# Tuning a minibinder against an HxlR-type helix-turn-helix protein

The target is an HTH hxlR-type domain-containing protein.

Target sequence: MSRLPLSNPPDLPSAPSASGAMPDAGVASRFGEWQEQGFDAVRCPVRNVLDVIGDKWSTLILMSLASKARRFSDMHRVIPDISKRMLTQTLRTLEREGLVTRHVFPTKPPSVEYRLSPLGRSVLVPLGGLIEWAEASFDEIVASRRRFDVTEVGLSAVQASGS

Starting binder sequence: GLSLEERLEIFWARYDELERVAKEHGVSEAELDDSKFALYGDAVENIEVFLAEAEELRRIFEAR

Backbone model:
């Protein structure tokens, strides 16, 4: 029986293990308030924002604009696995949401640059926290994937190296 | 008038056509992309202006 060892509830008289007030930046209580007010994608700011910046292409595009304004072709070059249609759709969404601005220059033919708006730049702060966590945690995540995949397909012994 | 979806469909149809013309006349993919996406706002906001601009861009490429 693979019973998960239960973490101690906050009201257990336990040894100096972690308290019930775990460091979660207030996420649990915010989610509870969110549920009590009725979850509504139209009115909930968090759900609305996650629909935008929770998209992988949106995050990569915002990151690519952190250091400088970029032309469409330059963005496609630094994110080469995005399709041109997806890049266009994502830039349109980011512009509509006020995170990116499009600047047209009167050259012949016209040229365009995309830049972070002040609002879009402010999103980089929370994204920086996510980036730092991802970089710090990636090896552990990969190890977890490999353990899971060993269980699912049973191929790890064939892949093992002697070194 | 045209819906947003219809305007974007027109934009992509013109992009595909301009891509063909650009290849035939030695215009790089980067030059095409940067020129065409300068017109994206007009496709959304003023389809007649966009169509005129796209036709002018086609003529520029064909003269290459």
């Amino acid at each position: 029986m693979s019973r998960l060892p239960l973490s101690n509830p906050p009201d257990l008289p336990s040894a100096p293990s972690a308290s019930g007030a775990m460091p979660d930046a207030g996420v649990a209580s915010r989610f509870g308030e969110w549920q009590e007010q009725g979850f509504d994608a139209v009115r909930c700011p968090v759900r609305n924002v996650l629909d935008v910046i929770g998209d992988k292409w949106s995050t990569l595009i915002l990151m690519s604009l952190a250091s400088k304004a970029r032309r469409f072709s330059d963005m496609h070059r630094v994110i080469p696995d995005i399709s041109k249609r997806m890049l266009t759709q994502t830039l349109r969404t980011l512009e509509r949401e006020g995170l990116v601005t499009r600047h047209v220059f009167p050259t012949k033919p016209p040229s365009v640059e995309y830049r972070l708006s002040p609002l879009g730049r402010s999103v980089l702060v929370p994204l920086g926290g996510l980036i730092e966590w991802a970089e710090a945690s990636f090896d552990e995540i990969v190890a977890s994937r490999r353990r899971f995949d060993v269980t699912e397909v049973g191929l790890s012994a064939v892949q093992a190296s002697g070194s | 008038g045209l819906s947003l979806e219809e305007r974007l469909e027109i934009f992509w149809a013109r992009y595909d056509e301009l891509e063909r013309v650009a290849k035939e006349h030695g215009v790089s993919e980067a030059e095409l992309d940067d020129s065409k996406f300068a017109l994206y706002g007009d496709a959304v906001e003023n389809i007649e202006v966009f169509l005129a601009e796209a036709e002018e861009l086609r003529r520029i490429f064909e003269a290459r």

All structures and binding effects here are computed estimates, and none has been tested experimentally.

## The binder's second helix and its neighbors

Q: Binder Glu45 and Ala52, in helices 2 and 3, make no lasting target contact. How would Glu45Lys + Ala52Arg change predicted engagement?

A: It leaves modeled engagement about the same. Neither new side chain settles on the target, and the starting design remains the incumbent.

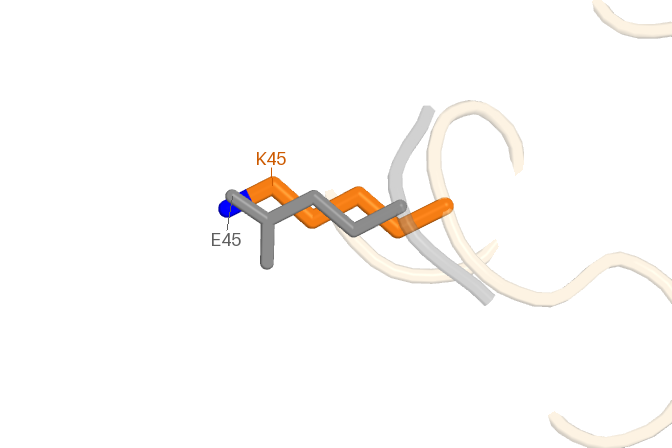
Glu45Lys, with the old side chain gray and the new one orange; target residues, blue in these close-ups, are too distant to appear. Only one of the repeated predictions is pictured each time, with dashes for its possible hydrogen bonds; the text goes by what most predictions agree on, which may be fewer bonds.

Q: In helix 1, binder Trp12 rests against target Lys84, Arg85 and Thr88. In helix 2, binder Asp34 touches target Arg71 and hydrogen-bonds to Ser73. Would Trp12Glu + Asp34Trp likely compromise the hold?

A: Yes, severely, by prediction. The mutant has no reliable placement. Losing a broad aromatic surface or a small hydrogen-bond acceptor could each explain this.

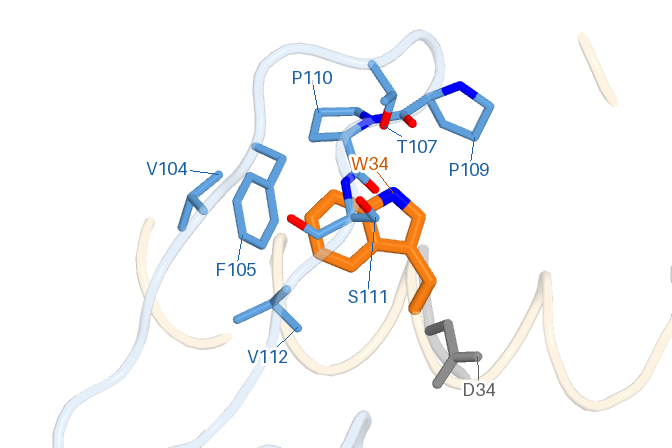
Asp34Trp, overlaid on the earlier pose, near target Pro109, Pro110, Ser111 and Val112.

Q: Binder Ser35 lies against target Pro109, and binder Phe37 against target Phe72 and Thr88. Does Ser35Trp + Phe37Tyr gain or lose predicted affinity?

A: It loses a great deal of predicted affinity, and its docking is uncertain. Tryptophan may be too bulky, or the added hydroxyl may not suit the surface beside target Phe72.

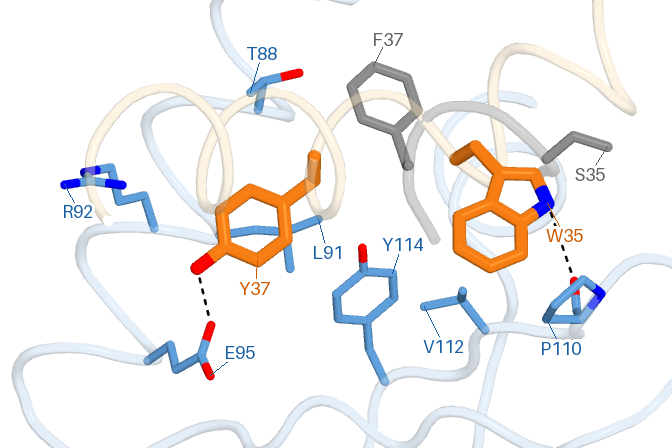
Ser35Trp + Phe37Tyr, with target Thr88, Arg92, Pro110 and Tyr114.

Q: Beside Phe37, binder Tyr40 leans on target Thr88 and Arg92. Gain, loss or no change from Phe37Met + Tyr40Asn?

A: Essentially no change is predicted, so the incumbent stays. Met37 keeps both of phenylalanine's partners and adds a backbone hydrogen bond to target Arg102. Asn40 hydrogen-bonds to target Arg92, while binder Tyr15 loses its bond to target Lys84. Flexible, nonpolar methionine seems a workable substitute for the ring.

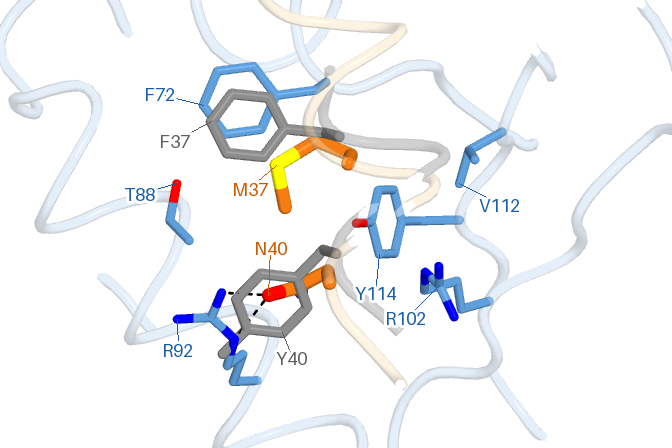
Phe37Met + Tyr40Asn, with target Phe72, Thr88, Arg92 and Arg102.

Q: Binder Asp16, in helix 1, has no regular target partner, while Ser35 meets target Pro109. Is Asp16Thr + Ser35Asn a downgrade from the incumbent?

A: Yes, a predicted downgrade, with no dependable bound arrangement. Both mutants enlarging Ser35 fare poorly, hinting at limited room, though neither isolates that mutation.

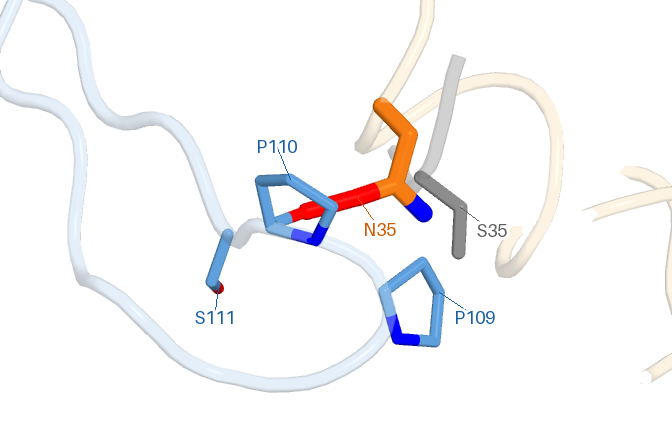
Ser35Asn beside target Pro109, Pro110 and Ser111.

Q: Binder Glu29, in helix 2, forms a salt bridge with target Lys84, and Phe37 covers target Phe72 and Thr88. How would Glu29Gln + Phe37Arg change engagement?

A: It greatly weakens predicted engagement and leaves the pose unresolved. Arginine plausibly suits neither the nonpolar contact nor the positively charged surroundings, and glutamine also gives up a charge pair.

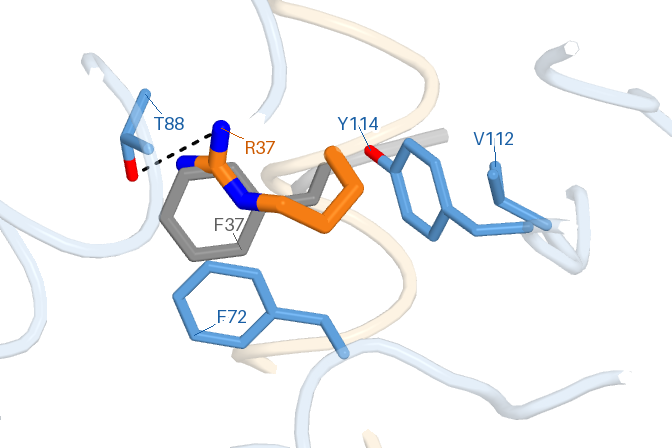
Phe37Arg among target Phe72, Thr88, Val112 and Tyr114.

Q: Would Asp34Ser + Phe37Leu, altering the binder's contacts with target Arg71 and Ser73 and with Phe72 and Thr88, likely compromise the hold?

A: Yes, the modeled hold suffers badly, and no convincing complex emerges. Serine lacks aspartate's charge, and branched leucine may fill the space less well than phenylalanine or methionine.

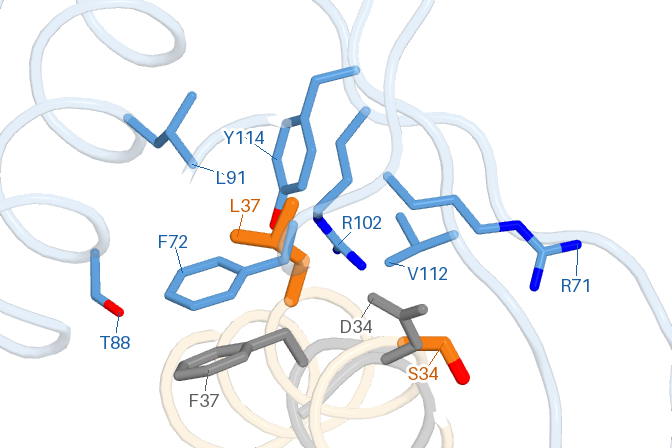
Asp34Ser + Phe37Leu, overlaid on the earlier pose, with target Arg71, Phe72 and Thr88.

Q: Binder Leu39 only grazes target Pro110, whereas Asp34 bonds to target Ser73. Does Asp34Phe + Leu39Asn gain or lose predicted affinity?

A: It loses predicted affinity, and where it sits is unclear. Phenylalanine cannot reproduce aspartate's side-chain hydrogen bonds, which may matter more than the marginal leucine contact.

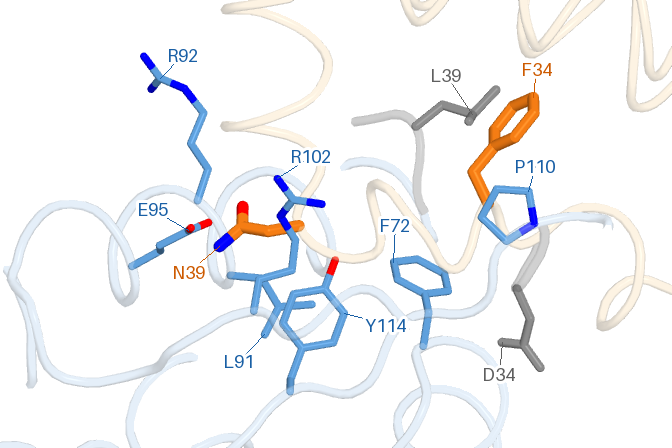
Asp34Phe + Leu39Asn, overlaid on the earlier pose, with target Phe72, Arg102 and Pro110.

## Around the target's Pro109 loop, Arg77 and Arg92

Q: In helix 3, binder Leu57 rests on target Pro109, while binder Tyr40 meets target Thr88 and Arg92. Gain, loss or no change from Tyr40His + Leu57Glu?

A: A predicted loss, without a trustworthy pose. Since an earlier mutant tolerates replacing Tyr40, suspicion leans toward putting a charge against the nonpolar proline.

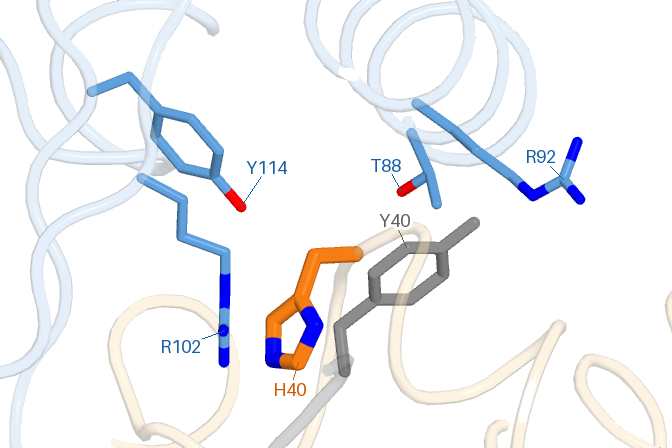
Tyr40His with target Thr88, Arg92, Arg102 and Tyr114.

Q: Phe37Leu + Leu57Lys changes the binder's contacts with target Phe72 and Thr88 and with Pro109. Should it count as a downgrade?

A: Yes, a large predicted downgrade, with its placement in doubt. Leucine at 37 and a charge at 57 have each appeared in a weaker mutant already, so either could be responsible.

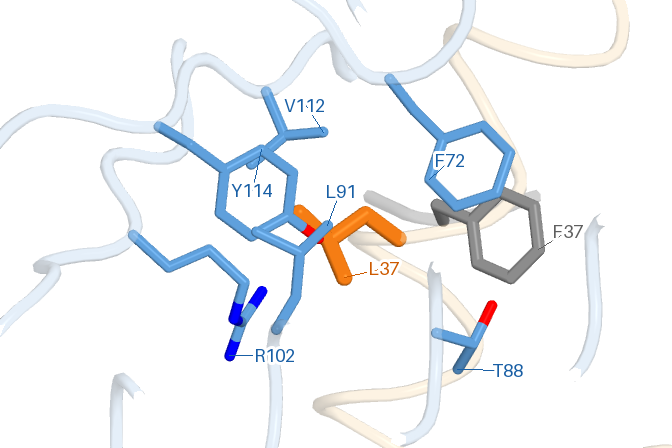
Phe37Leu, overlaid on the earlier pose, with target Phe72, Thr88 and Val112.

Q: Binder Ala30, in helix 2, just brushes target Ser73, and Ala54, in helix 3, has no stable target contact. How would Ala30Asp + Ala54Val change engagement?

A: It strengthens predicted engagement, and this mutant becomes the incumbent. Asp30 settles against target Ser73 and forms a salt bridge with Arg77, while Val54 stays off the interface. Binder Val44 and Ile60 also reach target Arg92 and Pro109, respectively, though binder Trp12 leaves Thr88. An acid plausibly suits this basic patch, but the credit cannot be divided.

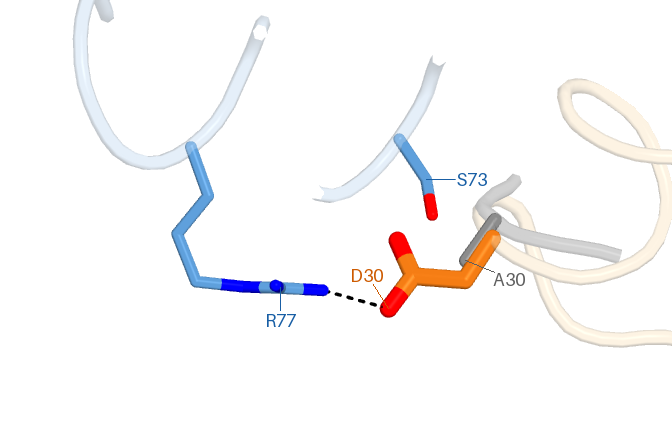
Ala30Asp beside target Ser73 and Arg77.

Q: Binder Lys36, in helix 2, has no consistent target contact, and Tyr40 lies on target Thr88 and Arg92. Would Lys36Phe + Tyr40Val likely compromise the hold?

A: Unlikely; the modeled hold tightens greatly, and both mutations join the incumbent. Val40 touches target Arg102, binder Trp12 regains target Thr88, and Phe36 finds no target partner. These modest shifts hardly explain so large a gain. A smaller residue at 40 may let the helix seat better, or removing lysine may ease repulsion from the basic target surface.

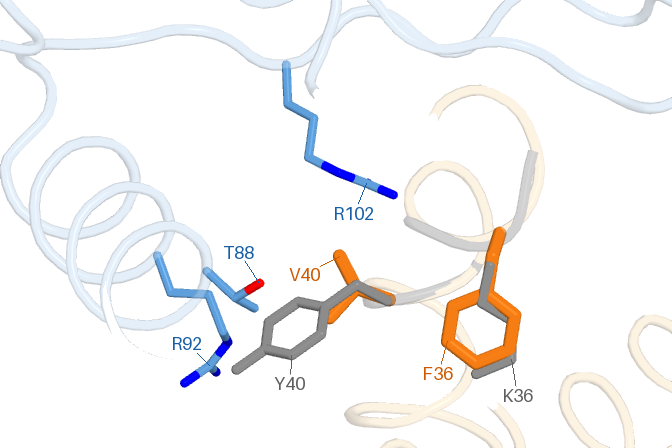
Lys36Phe + Tyr40Val, with target Thr88, Arg92 and Arg102.

## The surface around target Ser73, Lys84 and Arg102

Q: Binder Leu8, in helix 1, skims target Arg92, and Asp34 still bonds to target Ser73. Does Leu8His + Asp34Leu gain or lose predicted affinity?

A: Predicted affinity falls sharply. His8 is as peripheral as leucine was. Leu34 touches target Arg71 and Ser111 but makes no hydrogen bonds to Ser73, and binder Asp30 loses that serine too. Every Asp34 replacement so far accompanies a decline, suggesting that its polar contacts anchor the helix.

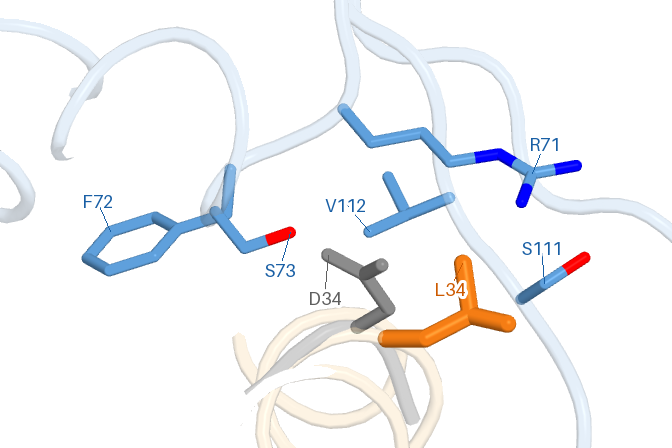
Asp34Leu with target Arg71, Ser73 and Ser111.

Q: Binder Asp33 touches target Phe72 and forms a salt bridge with Lys84. Binder Phe37 now meets target Phe72 and bonds through its backbone to Arg102. Gain, loss or no change from Asp33Tyr + Phe37Tyr?

A: A large predicted loss. Tyr33 contacts target Phe72, Ser73 and Lys84, and Tyr37 hydrogen-bonds to target Thr88. However, the Asp33 salt bridge and the backbone bond disappear, as does binder Glu56's bridge to target Lys108. The added packing apparently cannot compensate.

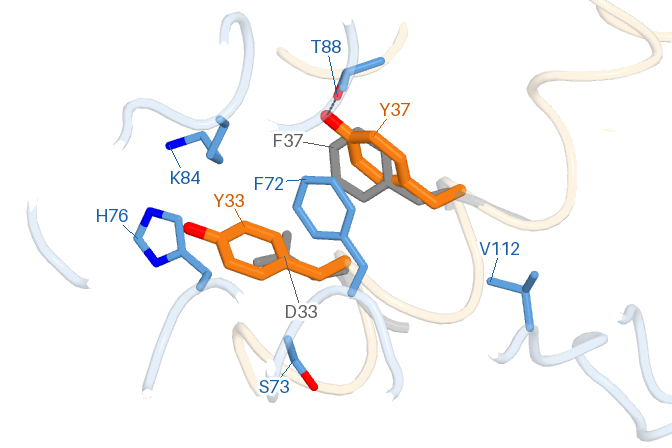
Asp33Tyr + Phe37Tyr, with target Phe72, Ser73, Lys84 and Thr88.

Q: Binder Ala38 nestles against target Pro110, Ser111 and Val112, its backbone bonded to Arg102. In helix 3, binder Glu56 pairs with target Lys108. Is Ala38Asp + Glu56Lys a downgrade?

A: Yes, a predicted downgrade. Asp38 gains a salt bridge to target Arg71, but binder residues 37 and 38 both lose their backbone bonds to Arg102, and Lys56 has no partner. A carboxylate may sit poorly against target Val112, and lysine may repel Lys108.

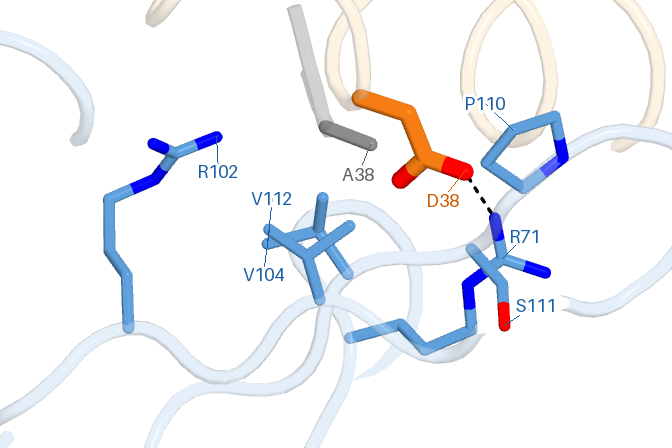
Ala38Asp with target Arg71, Arg102, Ser111 and Val112.

Q: Binder Glu29 pairs with target Lys84, and binder Gly41 scarcely reaches target Arg102. How would Glu29Ile + Gly41Asn change engagement?

A: Predicted engagement is about unchanged, and the incumbent stays. Ile29 only grazes target Lys84, while Asn41 hydrogen-bonds to target Arg92. Either the salt bridge is dispensable or the new bond offsets its loss.

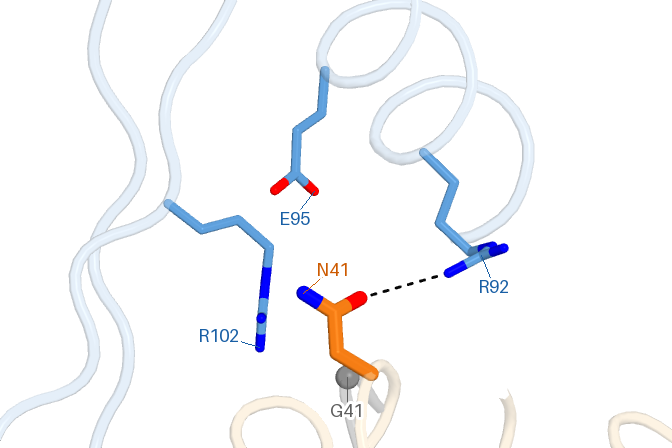
Gly41Asn near target Arg92, Glu95 and Arg102.

Q: Binder Asp30 touches target Ser73 and pairs with Arg77, while binder Glu56 pairs with target Lys108. Would Asp30Glu + Glu56Asp likely compromise the hold?

A: Unlikely; the modeled hold stays much the same, so neither mutation is kept. Glu30 still touches target Ser73, but both salt bridges vanish. Overall charge may matter more here than exact pairing.

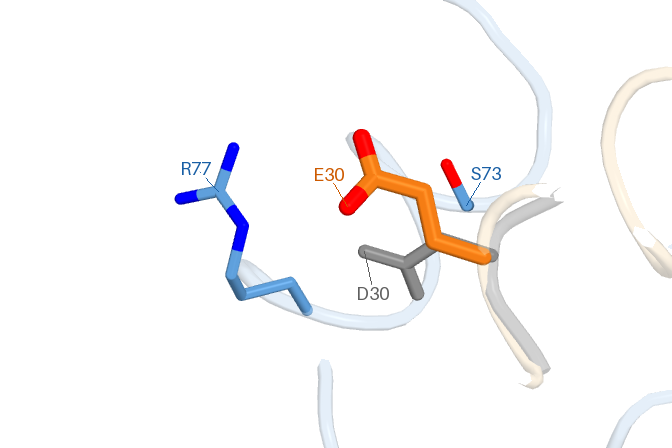
Asp30Glu beside target Ser73 and Arg77.

Q: Binder Glu31 has no firm target contact, while Ala38 lies against target Pro110, Ser111 and Val112. Does Glu31Leu + Ala38Tyr gain or lose predicted affinity?

A: It gains predicted affinity and becomes the incumbent. Leu31 rests on target Pro109, which binder Leu57 leaves. Tyr38 keeps the backbone bond to target Arg102 and spreads across Arg102, Val104 and Val112, although binder Phe37 loses its own backbone bond. Both new side chains plausibly help by covering nonpolar surface.

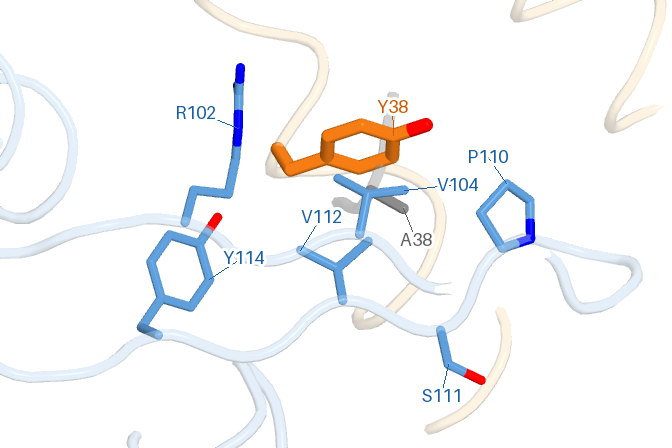
Ala38Tyr with target Arg102, Val104 and Val112.

## What this target wants from a binder

The best design carries Ala30Asp + Glu31Leu + Lys36Phe + Ala38Tyr + Tyr40Val + Ala54Val. It has a confidently modeled interface and is predicted to bind far better than the start.

Final binder sequence: GLSLEERLEIFWARYDELERVAKEHGVSEDLLDDSFFYLVGDAVENIEVFLAEVEELRRIFEAR

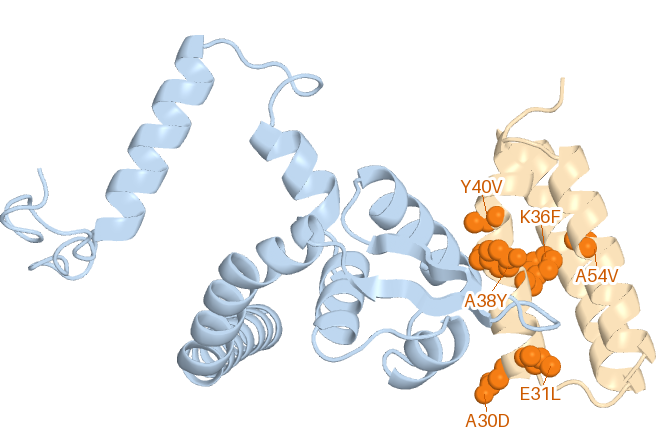
The final complex, with the target pale blue, the binder pale orange and the side chains that differ from the start as orange spheres.

Because the mutations come in pairs, individual preferences are inferences. The predictions favor an interface carried by binder helix 2, with Asp34 bonded to target Ser73, Asp33 paired with target Lys84, and an acid at binder position 30 near target Arg77.

They also favor nonpolar coverage: binder Phe37, or possibly methionine, on target Phe72 and Thr88; Tyr38 over target Val104 and Val112; and Leu31 beside a small Ser35 at target Pro109. Compact Val40, introduced with Phe36, ends up against target Thr88 and Arg92. From helix 1, binder Trp12 covers target Lys84 and Arg85.

The predictions argue against replacing binder Asp34, and against tyrosine at 33, leucine, tyrosine or arginine at 37, larger residues at 35, aspartate at 38, and a charge at 57. A new salt bridge or hydrogen bond does not by itself promise better modeled binding, especially when existing ones are lost.